# A nanobody against an FCB group N-acetyltransferase

The target, an N-acetyltransferase from the FCB group: MVNHDIKLSEQDHKGRAYLEIDGQTRAEMTYSLAGSKLLIIDHTEVDESLQGQGVGRKLLDKVIELVRERKLKVLPLCPYAKAQFEKDENIQDVLRGK

The starting nanobody: QVQLVESGGGLVQAGGSLRLSCAASGFTTDDLRIWWYRQAPGKEREWVAAIFTAIDETWYADSVKGRFTISRDNAKNTVYLQMNSLKPEDTAVYYCNVDALERTGRYDSYWGQGTQVTVSA

The two are predicted to dock like this:
């Protein structure tokens, strides 16, 4: 059964948004908190069996939800996240320097 | 083998200064994210300063801005925390943490054992 809920976990300055199926992490987007106002998206990984289902964007949307709730800015070092921000003007307002 | 060794802690009167060192060895990358954390008795561990080598940026917690300065000496593989105008509330064990870039865009995290700083009134 595919679990559609994206979960968050965070310890110290590091965190992740992740998808768990049958107790196993099958996709994740990791981030780092720098200073009081910056979130850096470091890495995205999606199991090959889940590719093509929009899971990467679901992970990103969950991270952006957190960013907006905490009033942070984002530095997307992860190539996937960087490309999503470049393509979608509706999320560019949270980019660092905007 | 990666090793992180903190030093420079001690007892100091309020208003005084200390310089902490974090000697790092065994890293195979120059993309490092270096943090100073502190933990006071009965409290959660909190970051106080950070320096990221890849983007050449530093950050400070609001409680230490203007008093603490983080720096790095690449020739000695050492990170410093200069702590000025110390207050009793700065009393804590101070930890060096390094996130070092591993293959595939992931950072591995390493912690020192900590050094005690005690600031007397």
């Amino acid at each position: 059964m595919v679990n559609h809920d994206i979960k968050l976990s965070e310890q110290d300055h590091k965190g992740r948004a992740y998808l768990e199926i049958d107790g196993q992490t099958r996709a994740e987007m990791t981030y780092s908190l720098a200073g009081s106002k910056l979130l850096i998206i470091d890495h995205t990984e999606v199991d090959e069996s889940l590719q093509g289902q929009g899971v990467g964007r679901k992970l990103l949307d969950k991270v952006i939800e957190l960013v907006r709730e905490r009033k942070l800015k984002v530095l997307p070092l992860c190539p996937y996240a960087k490309a999503q921000f470049e393509k979608d003007e509706n999320i560019q307002d949270v980019l660092r320097g905007k | 083998q990666v090793q992180l060794v903190e030093s420079g802690g001690g007892l100091v009167q309020a208003g005084g200064s200390l310089r902490l060192s974090c000697a790092a060895s065994g890293f195979t990358t120059d993309d490092l994210r270096i943090w100073w954390y502190r933990q006071a008795p009965g409290k959660e561990r909190e970051w106080v300063a950070a320096i990221f080598t890849a983007i050449d940026e530093t950050w400070y917690a609001d409680s230490v801005k203007g008093r603490f300065t983080i720096s790095r000496d690449n020739a000695k593989n050492t990170v410093y925390l200069q702590m000025n105008s110390l207050k009793p509330e700065d009393t804590a064990v101070y930890y060096c943490n390094v996130d070092a870039l591993e293959r595939t865009g992931r950072y591995d995290s390493y912690w020192g054992q900590g050094t005690q700083v005690t600031v007397s009134a």

The site lay mostly on the target's strands and the adjoining loops. It included H13 and K14, the acidic residues E28, D42 and E45 along with H43, and a nonpolar surface formed by A34, L38, I40, L75 and L77. Residues are numbered sequentially along each chain, without an antibody numbering scheme.

All structures were models, and all effects on binding were predicted from them rather than measured. Each trial was compared with the best design so far, called the reference, which was initially the starting nanobody.

## CDR3 and the charged residues

Trial 1 combined D99E and G105K in CDR3. D99 had hydrogen-bonded to target H13 and rested against K14, while G105 had only grazed target D42 and H43. The predicted verdict was a large impairment of binding. E99 formed a salt bridge with K14 but lost H13, and the backbone of K105 hydrogen-bonded to H43. These new bonds were evidently not enough, though neither mutation could be blamed individually.

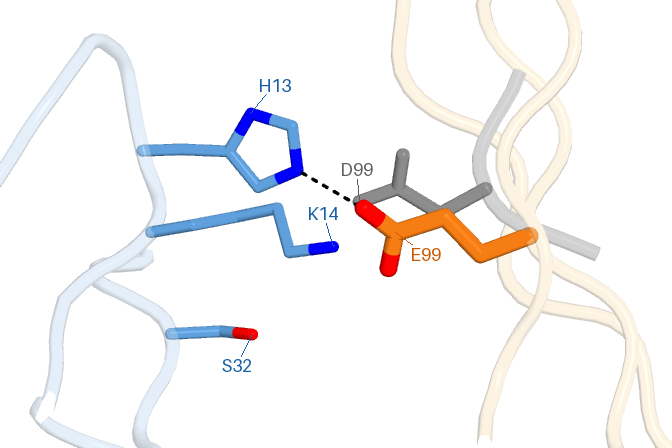
D99E near target H13, K14 and S32, with the old side chain in gray, the new one in orange and target residues in blue. Here and below, any dashes link polar atoms that lie close in one sampled model; some don't hold up in repeat predictions, and the text doesn't count them.

Trial 2 paired D99E with R106I, replacing a CDR3 arginine that formed salt bridges with target E28 and E45 and lay against H43. Scored against the target, this variant showed a large predicted loss in affinity. No reliable pose emerged. Isoleucine cannot hydrogen-bond to glutamates through its side chain, which may have added to any cost of D99E.

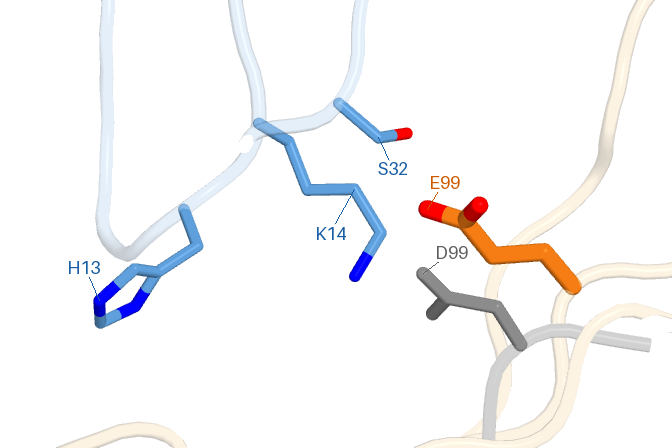
D99E with target H13, K14 and S32.

Trial 3 introduced R33Y and R106E. Like R106, R33 in CDR1 faced an acid, forming a salt bridge with target D42 as well as a hydrogen bond to S32. The variant came out far behind the reference in predicted binding and could not be placed with confidence. Two positive charges had been removed and a negative one added opposite an acidic surface, making repulsion plausible.

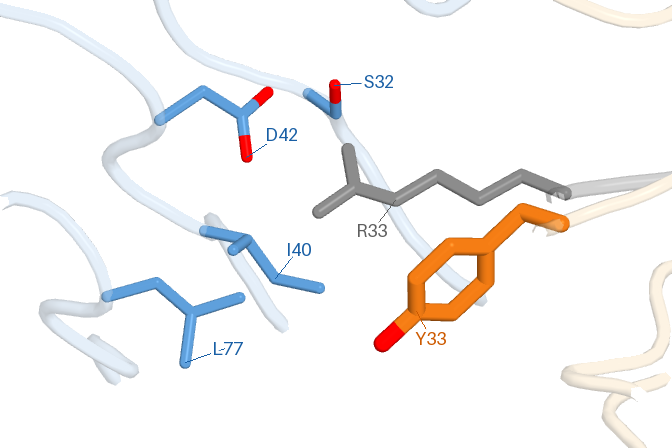
R33Y, laid onto the earlier pose, with target S32, I40, D42 and L77.

Trial 4 tested D99N alone, at the position touching target H13 and K14. The computed result was a loss relative to the reference. N99 hydrogen-bonded to both residues, so the missing negative charge beside K14 may have mattered more than the added bond.

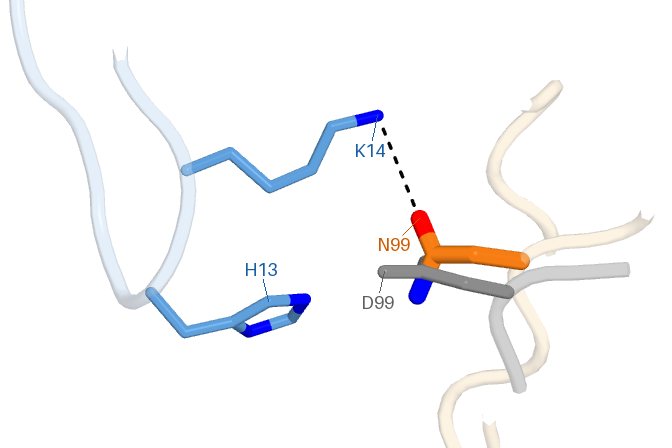
D99N with target H13 and K14.

Trial 5 made T104L and S109N in CDR3. The backbone of T104 had hydrogen-bonded to target H43, and S109 had just brushed K14. Following these mutations, the target was predicted to be bound less well. The nanobody adopted a different pose, with L104 against target R26, A27, E28, E45 and D47, and N109 against K14. Such largely charged surroundings probably offered leucine little.

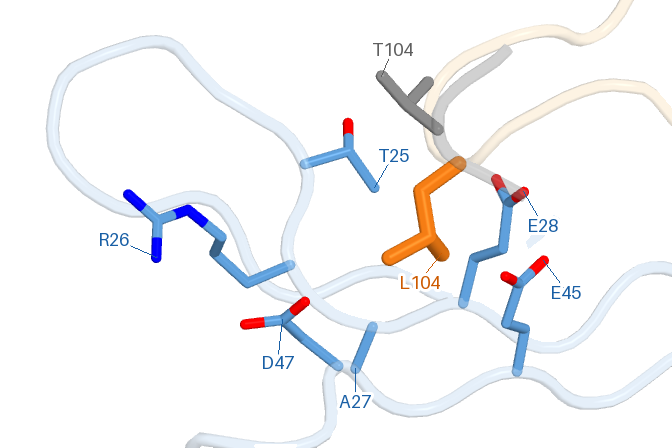
T104L, with the old binder laid onto the new pose, near target T25, R26, A27, E28, E45 and D47.

Trial 6 examined T104V alone, exchanging the hydroxyl of the threonine beside target H43 for a methyl group. The modelled verdict was impairment. V104 scarcely reached H43, and framework Y37 lost contacts with target D12 and the H13 backbone, although binder D62 gained a salt bridge with target K37. Since valine has the same backbone as threonine, the lost bond at position 104 suggested a subtle movement of the loop.

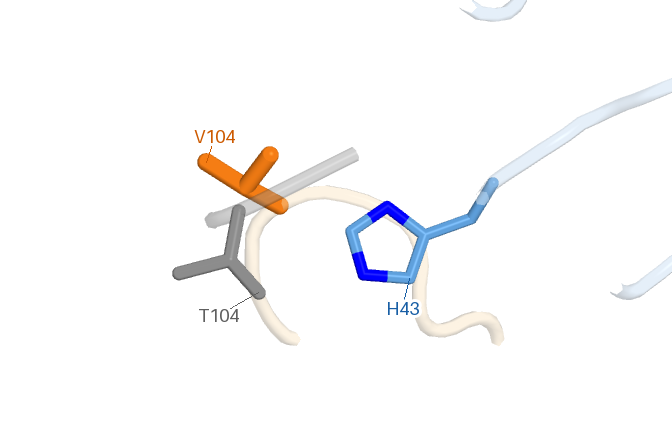
T104V beside target H43.

## CDR2, CDR3 and the strand surface

Trial 7 combined F52A with T104I. F52 in CDR2 had packed against target A34 and I40, while T104 supplied the backbone bond to H43. Predicted affinity fell sharply. The pose shifted, A52 only grazed target L77, I104 found no lasting partner, and binder W35 lost its hold on target H13. Removing the ring may have unseated the nanobody, but the threonine mutation could also have contributed.

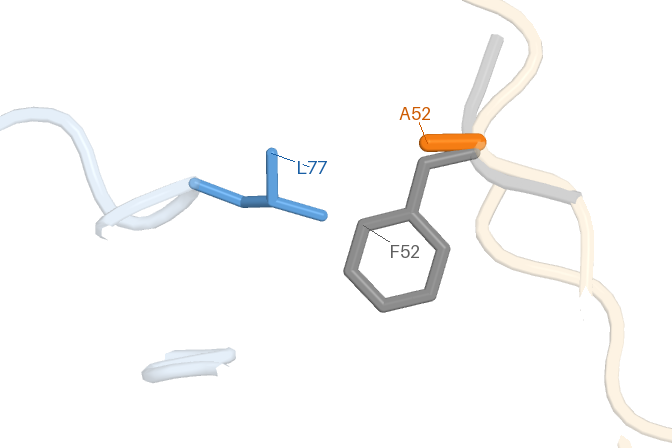
F52A, with the old binder laid onto the new pose, near target L77.

Trial 8 introduced Y107E, at a CDR3 residue whose backbone hydrogen-bonded to target K14. In the prediction it finished far behind the reference. E107 made no persistent contact. The tyrosine side chain may have helped to position the loop, so that even a backbone bond depended on it.

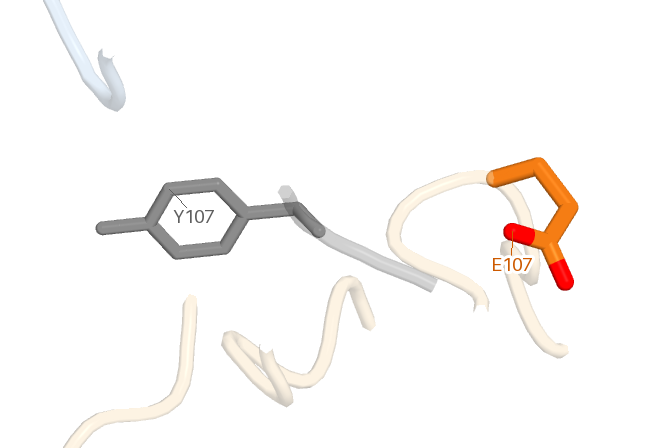
Y107E, with the old binder laid onto the new pose and no target residue close enough to draw.

Trial 9 paired I55F with R106Y. I55 in CDR2 had hardly reached target L75, whereas R106 engaged E28, E45 and H43. The result was a predicted gain in binding, and the variant became the reference. F55 packed against target I40, L75 and L77, while Y106 hydrogen-bonded to both glutamates and still lay against H43. The larger residue at 55 probably covered more nonpolar surface while tyrosine preserved the polar contacts at 106, but their contributions were not separated.

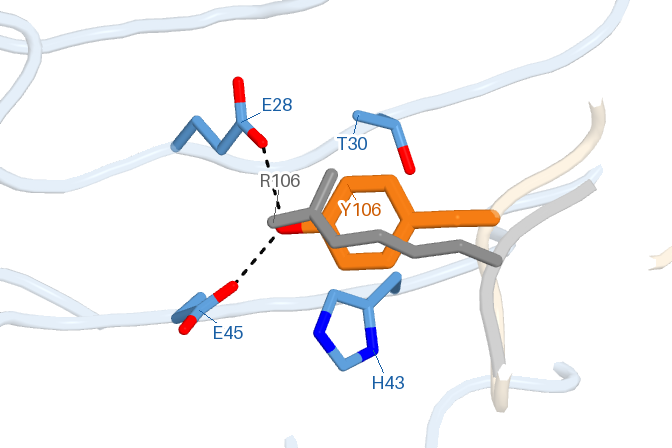
R106Y with target E28, T30, H43 and E45.

Trial 10 added D108V, at a CDR3 position only marginally in contact with target K14. The target was now predicted to be bound better, and the mutation was carried forward with I55F and R106Y. V108 had no stable contact of its own, though binder Y106 gained packing against target T30. The contacts did not fully explain the gain, which may have come indirectly from the loop's shape or charge.

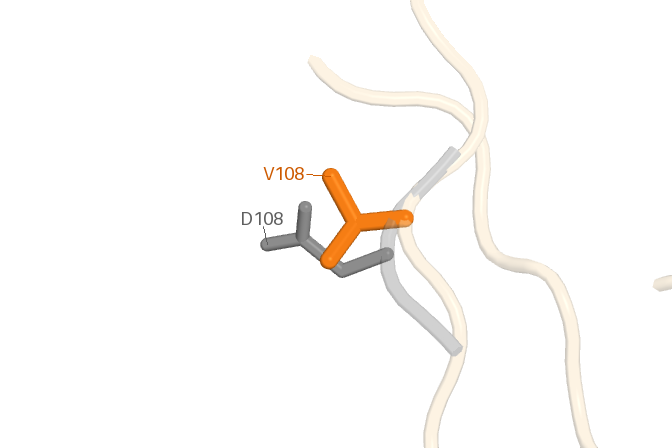
D108V, with no target residue close enough to draw.

Trial 11 tested the neighbouring mutation S109Y, where serine likewise only skimmed target K14. The predicted verdict was severe impairment. The modelling found no dependable pose, so the cause was unclear, although the bulky ring may not have fitted.

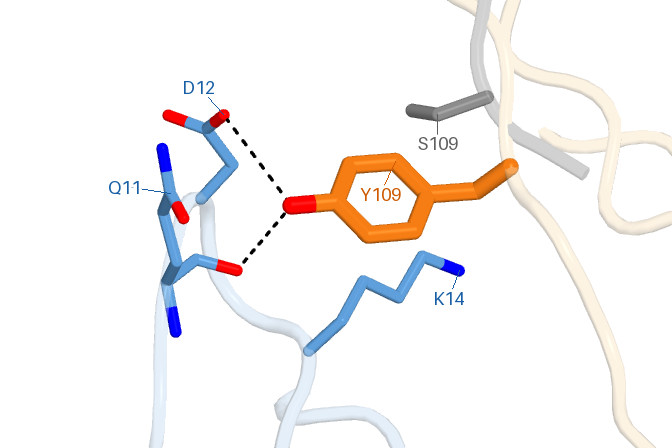
S109Y with target Q11, D12 and K14.

Trial 12 made F52L and Y106N. F52 had rested on target A34 and I40, while Y106 hydrogen-bonded to E28 and E45 and packed against them, T30 and H43. The variant showed a large loss in computed affinity. L52 barely reached I40, and N106 retained only the packing on H43. Both smaller side chains appeared to fall short of their partners.

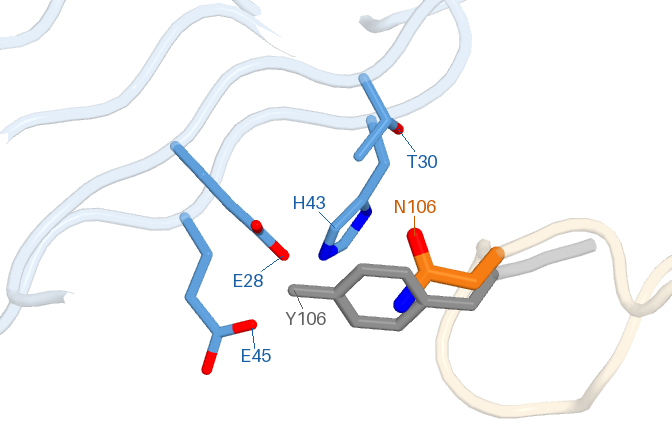
Y106N with target E28, T30, H43 and E45.

## Across the three loops

Trial 13 combined R33G and F55I. R33 had bonded to target S32 and D42, and F55 had covered L75 and L77. This variant was predicted to trail the reference by a wide margin. The pose shifted, G33 made no lasting contact, and I55 merely brushed target L38 and R96. A salt bridge and nonpolar packing had gone together, so either loss could have been responsible.

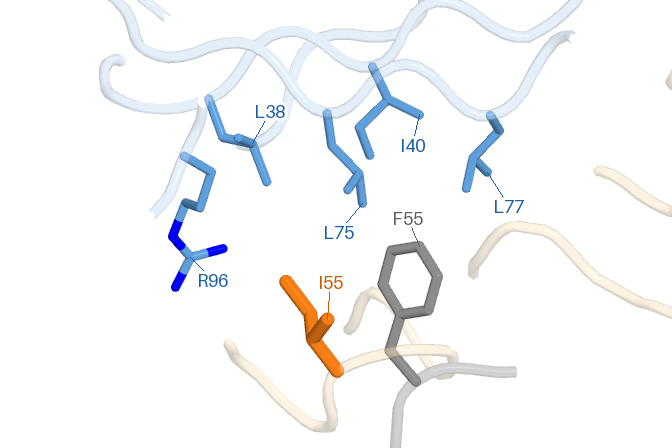
F55I with target L38, I40, L75, L77 and R96.

Trial 14 introduced W35S and T104S. W35 in CDR1 had hydrogen-bonded to target H13 and packed against it and L33, whereas T104 by now scarcely touched H43. The computed result was a heavy loss, with no trustworthy pose. Removal of the large indole ring seemed the likelier cause, although it was not tested alone.

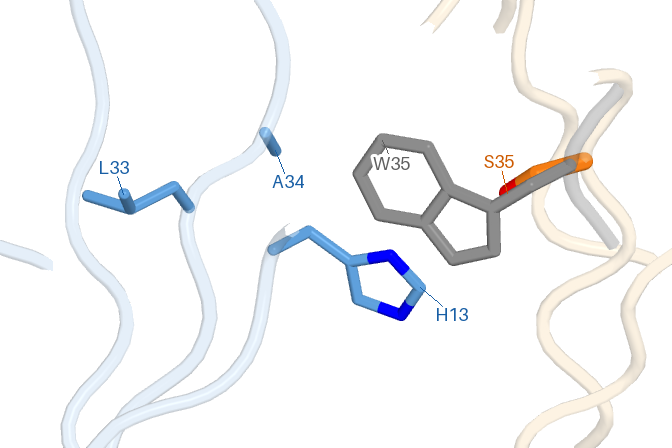
W35S, laid onto the earlier pose, with target H13, L33 and A34.

Trial 15 placed G105P in CDR3, where glycine lay at the fringe of target D42 and H43. The target was predicted to be bound far less well. P105 packed against target E45, but the pose shifted, and binder R33, W35 and Y37 each lost a contact. Proline restricts the backbone and may have excluded a loop shape open to glycine.

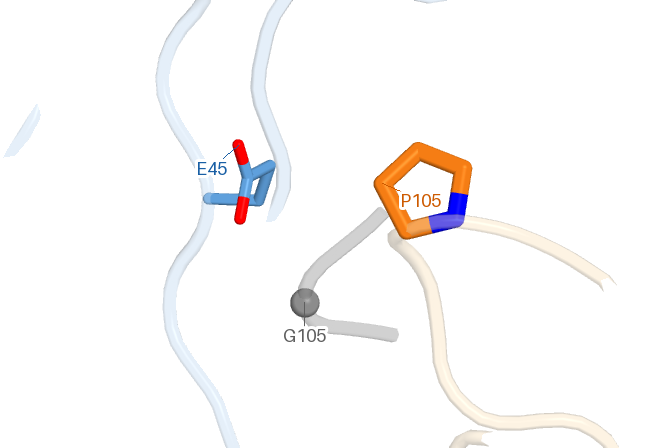
G105P, with the old binder laid onto the new pose, near target E45.

Trial 16 tested F55R, replacing the ring on target L75 and L77. The modelled verdict was a large impairment. The nanobody took a different pose in which R55 had no steady partner. A charged group was presumably a poor match for the leucines.

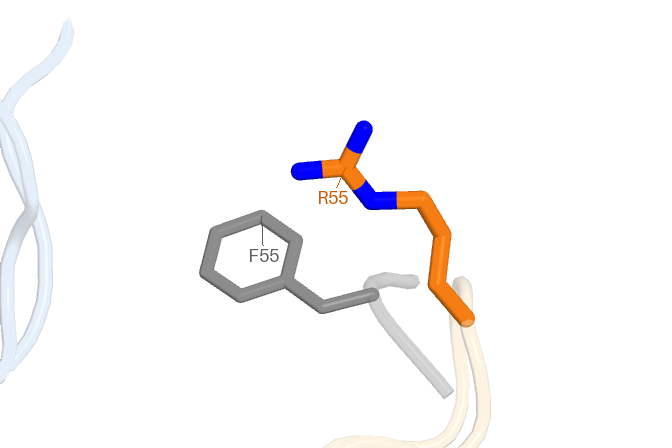
F55R, with the old binder laid onto the new pose and no target residue close enough to draw.

Trial 17 made F52H, changing the ring over target A34 and I40. Predicted affinity dropped steeply, and no pose could be assigned confidently. Histidine is aromatic but smaller and more polar, which suggested that this surface needed both bulk and hydrophobicity.

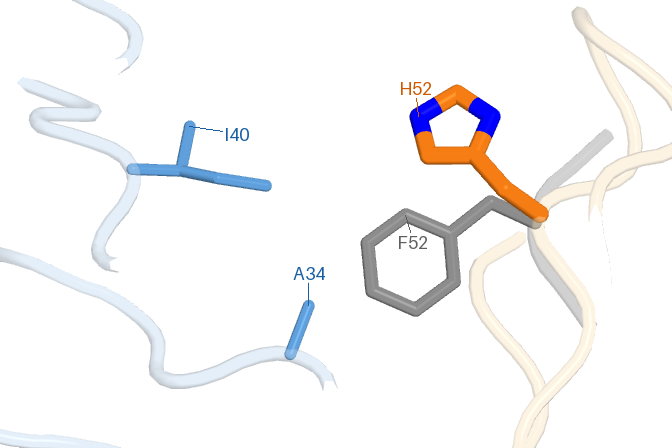
F52H, laid onto the earlier pose, with target A34 and I40.

Trial 18 isolated R33G, removing the side chain that bonded to target S32 and D42. It came out far behind the reference in predicted binding. G33 held no contact, and binder Y106 lost its hydrogen bond to target E45. New packing elsewhere apparently could not replace the arginine's bonds. This mutation alone could therefore have accounted for trial 13.

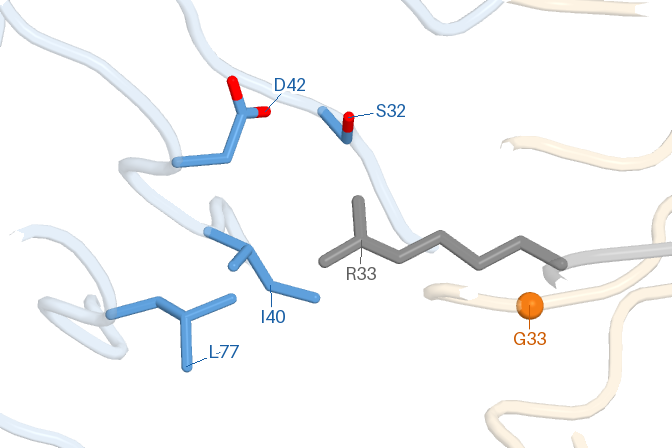
R33G with target S32, I40, D42 and L77.

Trial 19 paired R33K with F52R, altering the partners of target S32 and D42 and of A34 and I40. The result was a large predicted loss, without a reliable pose. Lysine kept the charge but lacked arginine's hydrogen-bonding geometry, while R52 brought charge to a nonpolar surface. Whether lysine alone would have served remained unknown.

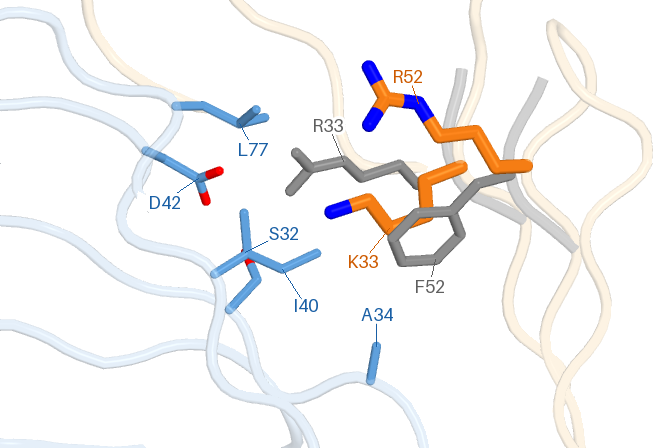
R33K and F52R, laid onto the earlier pose, with target S32, A34, I40, D42 and L77.

## The whole interface

The best design came from trial 10 and carried I55F, R106Y and D108V. It was predicted to bind far better than the starting nanobody, with a confidently modelled interface.

Its sequence: QVQLVESGGGLVQAGGSLRLSCAASGFTTDDLRIWWYRQAPGKEREWVAAIFTAFDETWYADSVKGRFTISRDNAKNTVYLQMNSLKPEDTAVYYCNVDALERTGYYVSYWGQGTQVTVSA

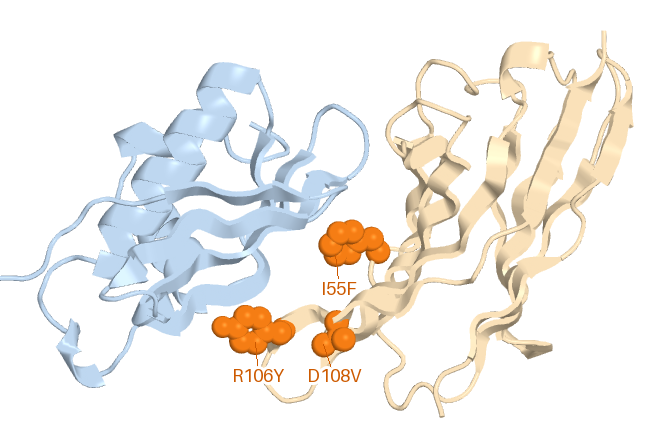
The final complex, with the target in pale blue, the binder in pale orange and the side chains that differ from the start as orange spheres.

The predictions favored large nonpolar rings in CDR2, with F52 on target A34 and I40 and F55 on L75 and L77. On the acidic side they favored arginine at binder position 33, facing target S32 and D42, and tyrosine at 106, reaching E28 and E45 while covering T30 and H43. Target H13 and K14 were best served by binder W35, D99 and the backbone of Y107. Binder Y37, R45, W47, E57 and W59 also contacted the target but were never varied.

Within CDR3, the predictions preferred valine to aspartate at 108, and otherwise favored keeping T104, G105 and S109. They argued against polar or smaller residues on the nonpolar surface, against removing the charges at 33 and 99, and against proline at 105, glutamate at 107 or tyrosine at 109.